Changing a nanobody against the flagellar rod protein FlgC

The target is the flagellar basal-body rod protein FlgC from Acidithiobacillus: MRVCAMSIINALSVTGAAMSAQNARLGAVVSNLANANSVTSSTGTPYKAREVVFEAVPDGTASGGIPLESVRVAGVVQSQAPSPLLYEPGNPLANKAGYVRGSNVNPIESMVDMLSASRAYQDDVTAANVLKTIAIKTLSL

The starting nanobody, numbered sequentially like the target, is: QVQLVESGGGLVQAGGSLRLSCAASGSISSAYAMGWYRQAPGKQRELVAAILSDGETYYADSVKGRFTLSRDNAKNTVYLQMNSLKPEDTAVYYCNVRTRRPYWGQGTQVTVSS

Folding the sequences together gives this model.
């Protein structure tokens, strides 16, 4: 009983870490999509896409009986992709030539990343719910 | 761990066709998205095409109608059929598989001569 309970608790902890990593990823993507159409003056500092950096996770961290890929976010950095000049002569921020500077967010790439991260997060929630159900039933005996 | 090996690149005349393949050394059944990116000299890497786990596909505007992404789960392989190739398509093409983290291939060179 105690060994089973400790294994399930450890599996829930690993599942919680995976969910936290996907939440960080989703946060970056949501910020990118919310700012994709932002503009600044031609000499201003535009919004820069946030990119999640993943770190290597050592083998042998598999959780009790549920095959979850181990993942950890090392940090979030700004994309180095160049920011475009956009022709908007009616914009108060436009220079004499009529240009403003937009974000370097690619909406299609951001949408693909958001959808894949959301599905990964949902799978982690499902796995956690299954583990929670098993733990409750095991401890009720 | 997923390891990806691209193949099918090469030199082709404008208007020609190539088919890129990306063979995975692990199961891709847990992948949430798979696809291809490309990087031309002096440019940032850009998405070319992606397919999600439900089969929905997304293409860069510059390749719509010319490129077709597909996958064969039995062979753990993702394909990019590239038709009506243009010199602007010249780049290193990278396979990408997204599980809970992204995995990248080594890249395959595609050169389109005019």
């Amino acid at each position: 009983m105690r060994v089973c309970a400790m294994s399930i608790i450890n599996a829930l902890s690993v599942t919680g870490a995976a969910m936290s990593a996907q939440n960080a990823r989703l946060g970056a993507v949501v910020s990118n999509l919310a700012n994709a159409n932002s503009v600044t003056s031609s000499t201003g500092t535009p919004y820069k896409a946030r990119e999640v950096v993943f770190e290597a996770v050592p083998d042998g961290t598999a959780s009790g009986g549920i095959p979850l890929e181990s993942v950890r976010v090392a940090g979030v950095v700004q994309s180095q992709a160049p920011s475009p000049l956009l022709y908007e002569p009616g914009n108060p921020l436009a220079n004499k030539a009529g240009y403003v500077r937009g974000s370097n967010v690619n909406p299609i790439e951001s949408m693909v990343d958001m959808l894949s991260a959301s599905r990964a997060y949902q799978d982690d929630v499902t796995a956690a719910n299954v583990l929670k159900t098993i733990a409750i039933k095991t401890l009720s005996l | 761990q997923v390891q990806l090996v691209e193949s099918g690149g090469g030199l082709v005349q404008a208007g020609g066709s190539l088919r890129l393949s990306c063979a995975a050394s692990g199961s891709i059944s847990s992948a949430y998205a798979m696809g291809w990116y490309r990087q031309a000299p002096g440019k940032q890497r850009e998405l070319v095409a992606a397919i999600l786990s439900d089969g929905e596909t997304y293409y860069a505007d510059s390749v719509k109608g010319r490129f077709t992404l597909s996958r064969d789960n039995a062979k753990n392989t993702v394909y990019l059929q590239m038709n009506s190739l243009k010199p602007e398509d010249t780049a290193v093409y990278y396979c990408n598989v997204r599980t809970r983290r992204p995995y990248w291939g080594q890249g395959t060179q595609v050169t389109v001569s005019s």

All structures and binding effects described here are computed predictions, and none has been measured.

1. The starting design serves as the template for Y32F, in CDR1. The binder's Y32 lies against the target's helical residues S116, R119, A120 and D123, and hydrogen bonds to D123. Should Y32F be made, recognition of the target is predicted to deteriorate sharply. The variant has no reliably modelled binding position. Phenylalanine keeps the ring and lacks only the hydroxyl, which suggests that the bond to the target's carboxylate matters.

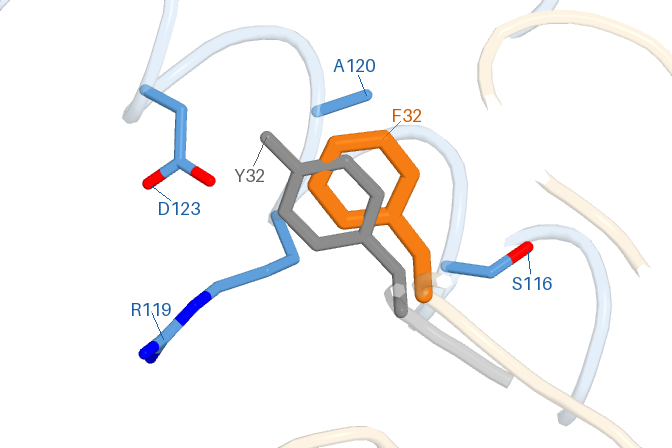
Y32F beside target residues S116, R119, A120 and D123, with the old side chain in gray, the new one in orange and the target's residues in blue. Only one of the repeated predictions is pictured each time, with dashes for its possible hydrogen bonds; some don't hold up in repeat predictions, and the text doesn't count them.

2. P102S replaces a CDR3 proline that rests on the target's F54. With P102S, the design likely ranks below the template in predicted binding. Its placement on the target is uncertain. Proline offers a nonpolar ring and restrains the backbone, and a small, polar serine probably supplies neither benefit.

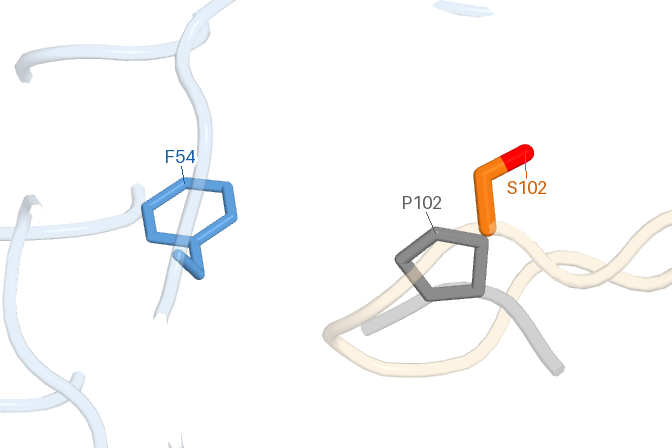
P102S and the target's F54.

3. Y103I alters the end of CDR3, where the tyrosine both leans on the target's loop residue E69 and hydrogen bonds to it. The binder with Y103I is a weaker predicted hit than the template. No dependable complex emerges. Isoleucine has neither a flat ring nor a side-chain donor, so it is plausibly a poorer partner for glutamate.

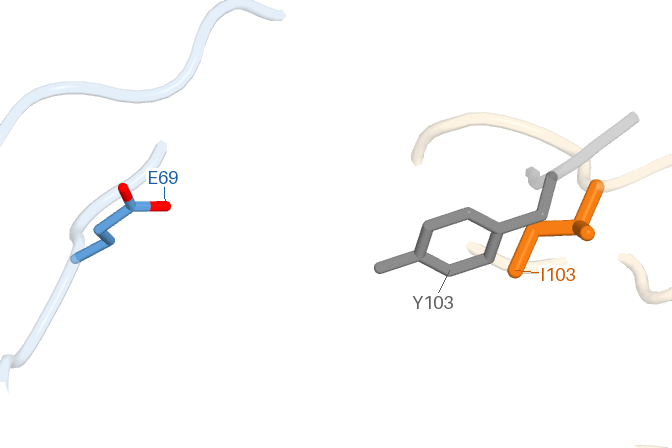
Y103I and the target's E69.

4. S29R puts a long, positive side chain in CDR1, in place of a serine with no lasting target contact. The predicted verdict on S29R is a gain, and the variant becomes the template. R29 makes no lasting contact either. Elsewhere, the binder's R100 now touches the target's A18 and E69 and hydrogen bonds to the E69 backbone, while the binder's L52 loses contact with the target's R119. Added positive charge may suit the acidic residues of this site, but no direct contact at position 29 explains the gain.

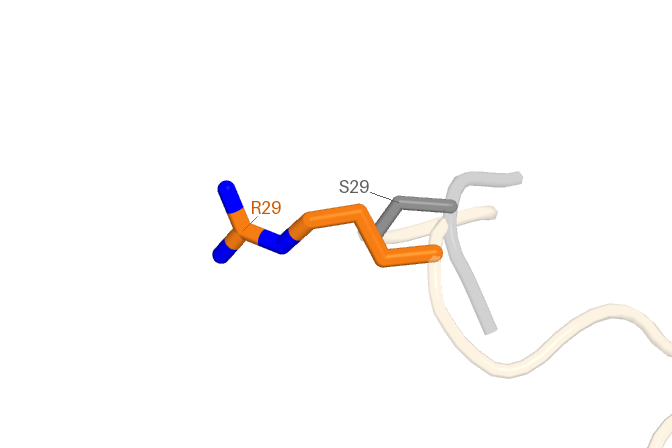
S29R, with no target residue near enough to be drawn.

5. L52F enlarges a CDR2 leucine that sits against the target's L115. If L52F is made, binding is expected to be much poorer. The variant cannot be placed with confidence. Both side chains are hydrophobic, so the likely difficulty is shape: a broad, rigid ring may not fit where leucine meets the helix.

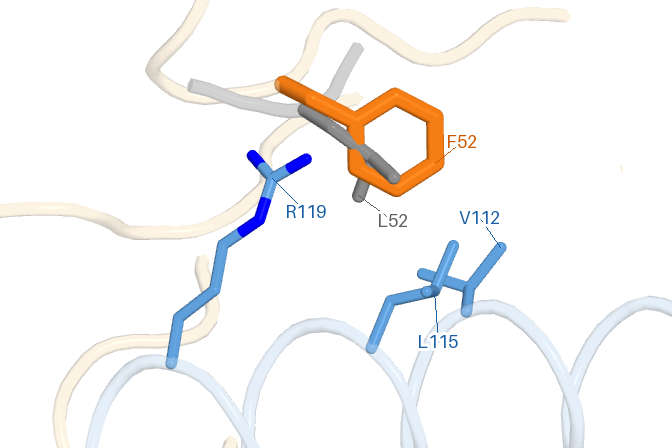
L52F near target residues V112, L115 and R119.

6. Y32W+Y58W exchanges two binder tyrosines for tryptophan. Y32 covers the target's S116, R119 and A120 and bonds to D123, while Y58, in CDR2, lies on the target's M111, V112 and L115. Think of Y32W+Y58W as a large downgrade to predicted binding. The modelled complex is too uncertain to show new contacts. The larger rings may crowd the helix, although either change could be responsible.

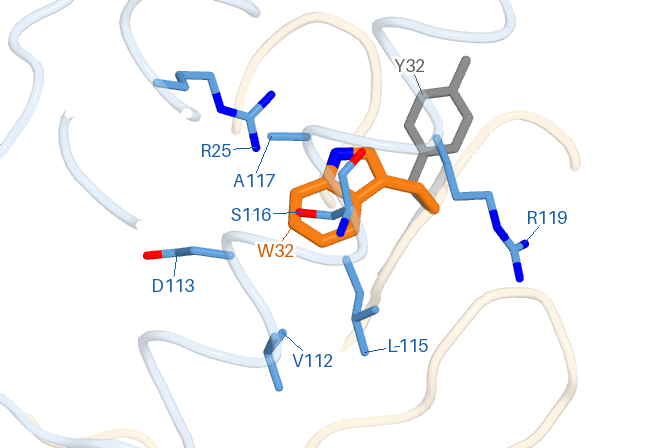
Y32W, overlaid on the template's pose, with target residues including S116 and R119.

7. Y32Q+P102M replaces the binder's tyrosine at the target's D123 and its proline at the target's F54. Should both changes be made, recognition is predicted to deteriorate greatly. No trustworthy arrangement of the pair is found. Glutamine can still hydrogen bond and methionine is still nonpolar, but each trades a ring for a flexible chain, which may loosen the fit. Their separate effects are unknown.

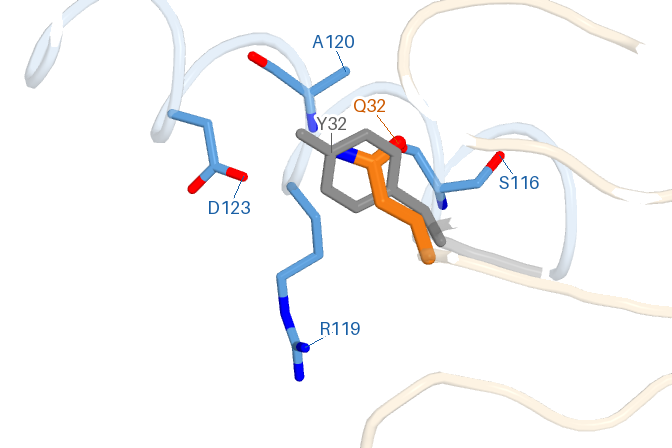
Y32Q, overlaid on the template's pose, with target residues S116, R119, A120 and D123.

8. S53Y+T99V spans CDR2 and CDR3. The binder's S53 only grazes the target's R119, while its T99 hydrogen bonds to the target's E69 and, through its backbone, to R25. With S53Y+T99V, the design likely ranks far below the template in computed binding. Where it would sit is unclear. Valine resembles threonine in shape but has no hydroxyl to offer E69. That loss, the added bulk at position 53, or both could account for the result.

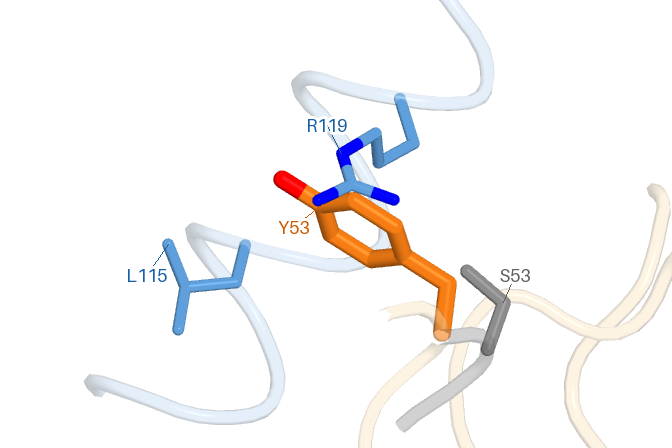
S53Y, overlaid on the template's pose, with target residues L115 and R119.

9. Y58A removes the CDR2 ring that covers the target's M111, V112 and L115. The binder with Y58A is a much weaker predicted hit than the template. It adopts no convincing bound position. A methyl group is probably too small to bury this hydrophobic stretch of helix.

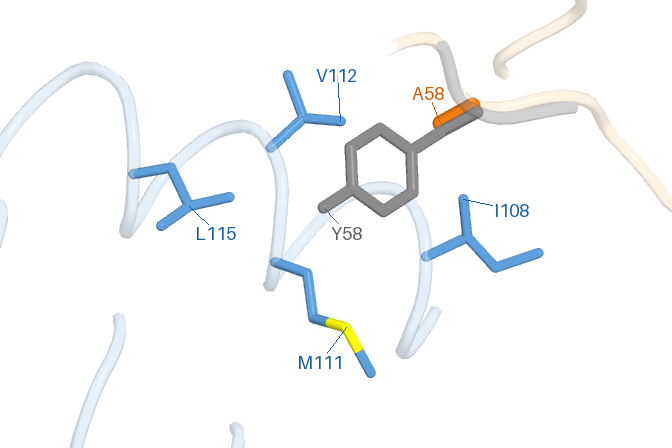
Y58A with target residues I108, M111, V112 and L115.

10. R98N+T99S alters neighbors in CDR3. The binder's R98 forms a salt bridge with the target's D113 and touches S116, but also lies near the target's positively charged R25. The binder's T99 bonds to the target's R25 and E69. The predicted verdict on R98N+T99S is a large gain, and both changes join S29R in the template. N98 gives up the salt bridge, keeps the S116 contact and hydrogen bonds to R25, while S99 preserves the threonine's bonds. The binder's S27 gains a hydrogen bond to the target's D59, and the binder's R101 loses a salt bridge with E69. Turning a repulsion into a hydrogen bond is a plausible cause, though this round does not separate the two changes.

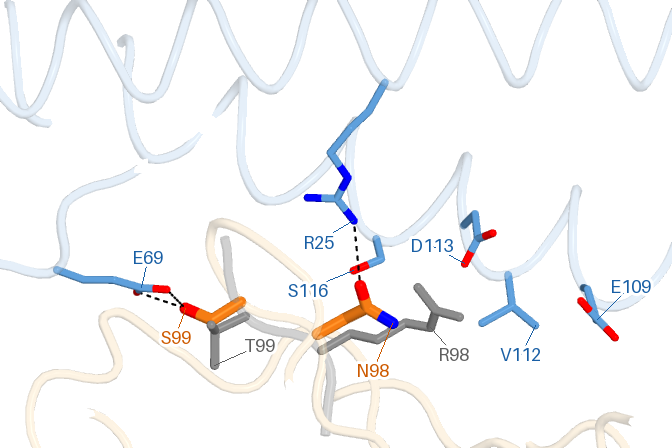
R98N+T99S among target residues including R25, E69, D113 and S116.

11. R100H changes a heavily engaged CDR3 residue. The arginine lies against the target's A18, E69 and V71, makes backbone-mediated hydrogen bonds with Q22, R25 and E69, and forms a salt bridge with D124. If R100H is made, binding is expected to be poorer. Histidine keeps the backbone bonds to Q22 and R25 and touches the target's Q22, E69, V71, A120 and D124, but loses A18 and the bonds to E69. Its link to D124 becomes a hydrogen bond, while the binder's R29 takes up a salt bridge there. A shorter, mostly neutral side chain apparently cannot match arginine's reach and charge.

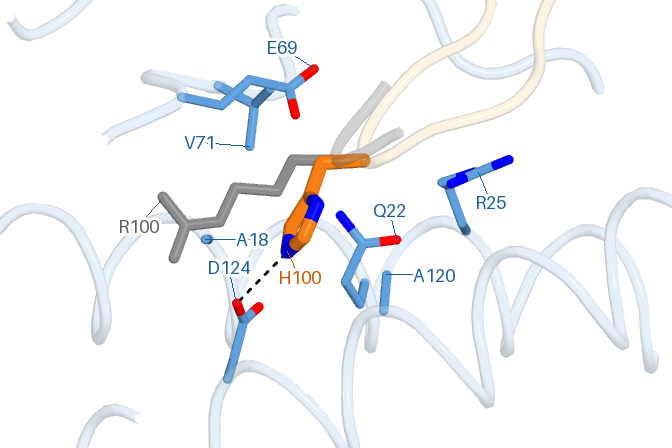
R100H among target residues including A18, Q22, E69 and D124.

12. R29S+S99T restores two starting residues while keeping N98. In the present template, the binder's R29 rests on the target's E69 and bonds to it through the backbone, and the binder's S99 bonds to the target's R25 and E69. Think of R29S+S99T as a severe downgrade to predicted binding. No reliable complex results. N98 alone therefore seems insufficient to sustain the improved interface, which appears to need R29, S99 or both.

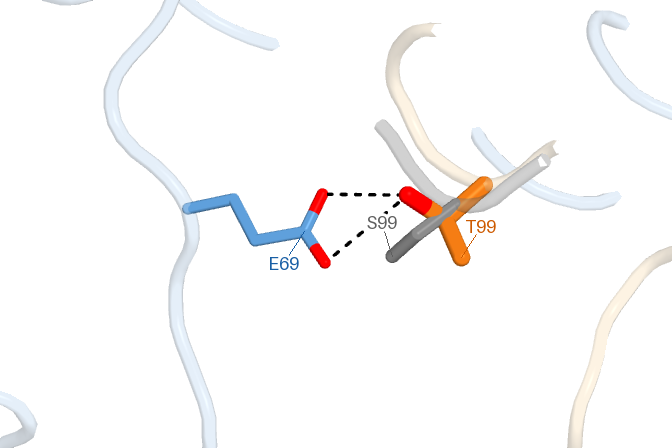
S99T and the target's E69.

13. S27R+R101K involves CDR1 and CDR3. The binder's S27 hydrogen bonds to the target's D59 and nestles against D59 and P67, while the binder's R101 lies on the target's F54 and V71. Should both changes be made, recognition is predicted to deteriorate. K101 retains F54 and V71, but R27 only brushes the target's D59 and E69. Backbone bonds from the binder's Q1 to D59 and from its R100 to the target's R25 also disappear. The contacts suggest that arginine fits the serine's niche poorly despite its complementary charge, though lysine may share the blame.

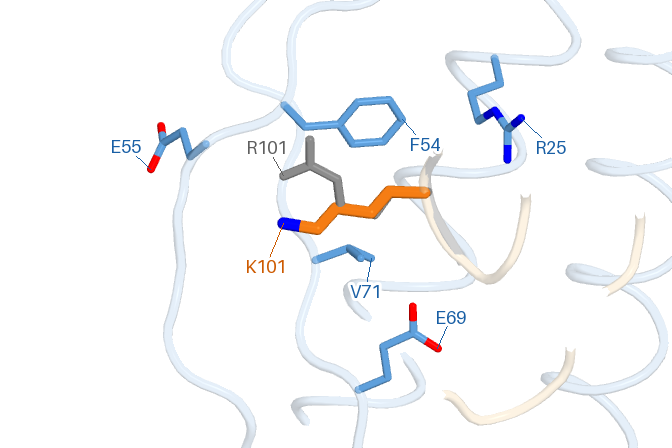
R101K with target residues R25, F54, E55, E69 and V71.

14. Y32F returns, now on the template carrying S29R+R98N+T99S. The tyrosine still touches the target's S116, R119, A120 and D123 and bonds to D123. With Y32F, the design likely ranks far below the template in predicted binding. This time the ring stays against R119, A120 and D123, but the hydrogen bond and the S116 contact are gone. A new salt bridge from the binder's R29 to D123 does not make up the difference. The same result on two templates points to the hydroxyl.

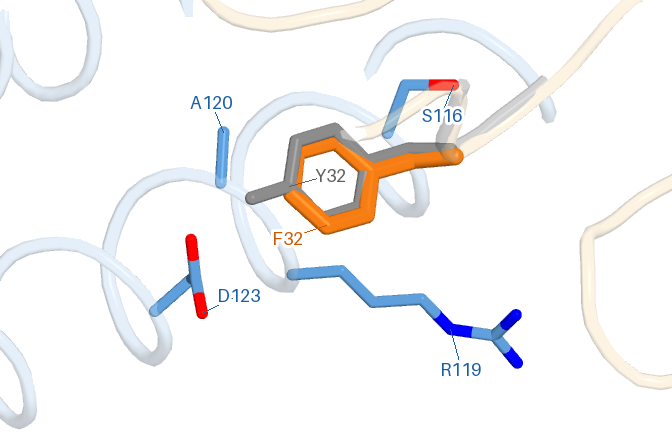
Y32F with target residues S116, R119, A120 and D123.

15. R101F places an aromatic ring where the CDR3 arginine meets the target's F54 and V71. The binder with R101F is a far weaker predicted hit than the template. Its position on the target is unresolved, so contacts cannot explain the loss. Although both partners are nonpolar, the site may favor a flexible chain with a positive tip near the target's acidic residues, features that lysine shares.

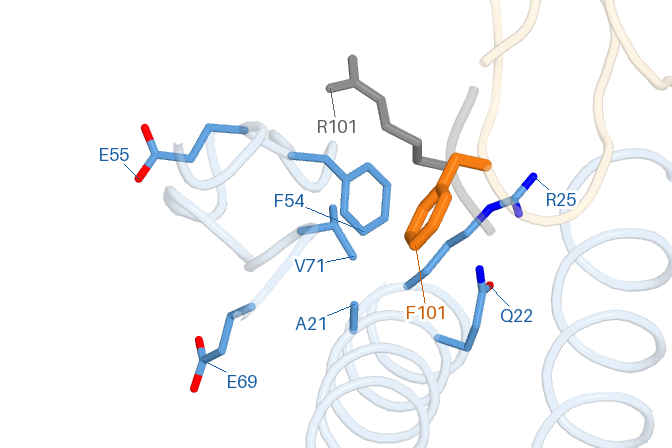
R101F among target residues including F54, E55, E69 and V71.

16. R29S+R100S shortens two binder arginines. R29 contacts the target's E69, and R100 spans the target's A18, Q22, R25, E69, V71 and D124. The predicted verdict on R29S+R100S is a heavy loss. No credible bound arrangement remains. Serine can supply neither the salt bridge to D124 nor arginine's long contact surface, which probably contributes, but the loss cannot be assigned to either change alone.

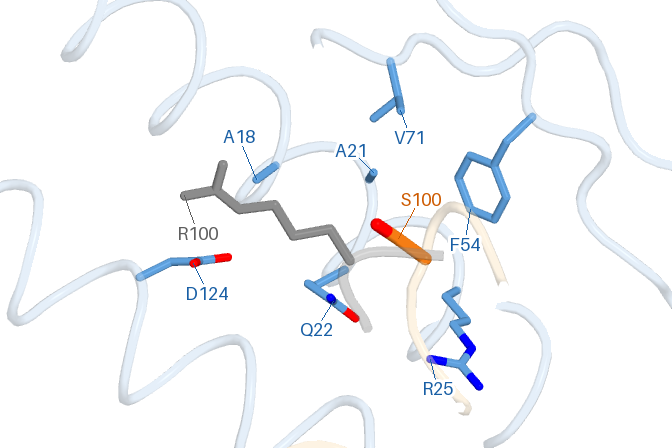
R100S among target residues including A18, Q22, R25, V71 and D124.

The best design overall comes from round 10 and carries S29R+R98N+T99S. It has a confidently modelled interface and is predicted to bind far better than the start.

Its sequence is: QVQLVESGGGLVQAGGSLRLSCAASGSIRSAYAMGWYRQAPGKQRELVAAILSDGETYYADSVKGRFTLSRDNAKNTVYLQMNSLKPEDTAVYYCNVNSRRPYWGQGTQVTVSS

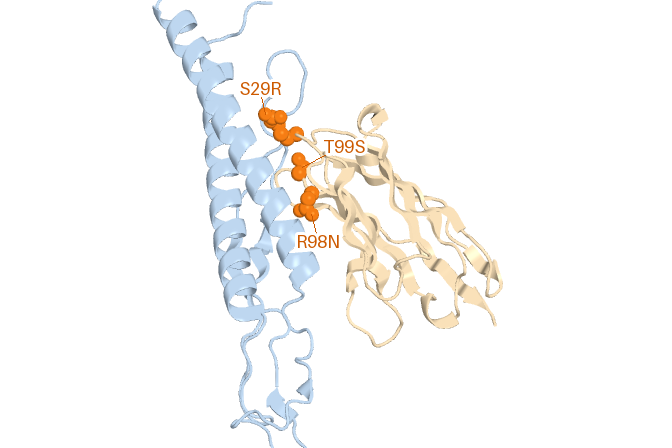
The whole final complex, with the target in pale blue, the binder in pale orange and the side chains of S29R+R98N+T99S as orange spheres.

Along the target's helix from I108 to D124, the predictions favor closely fitted nonpolar side chains and well-placed polar groups. Binder position 32 does best as tyrosine, with its hydroxyl at the target's D123. Leucine is preferred to phenylalanine at binder position 52, and tyrosine to alanine at 58. The binder's Y37, L47, A50 and D54 also meet this helix, but their importance is untested.

Around the target's R25, F54 and E69, the predictions favor a CDR3 with neutral, polar N98 paired with S99, followed by arginine at 100 to reach the target's D124. They also favor a long, positive side chain at binder position 101, proline at 102 and tyrosine at 103. In CDR1, arginine is preferred at 29, and a small hydrogen-bonding residue probably suits 27.

The predictions argue against removing hydroxyls that meet the target's carboxylates, adding bulk against its helix, and assuming that nonpolar neighbors call for an aromatic ring. Positive charge appears useful only where it fits, and is probably best avoided at binder position 98, beside the target's R25.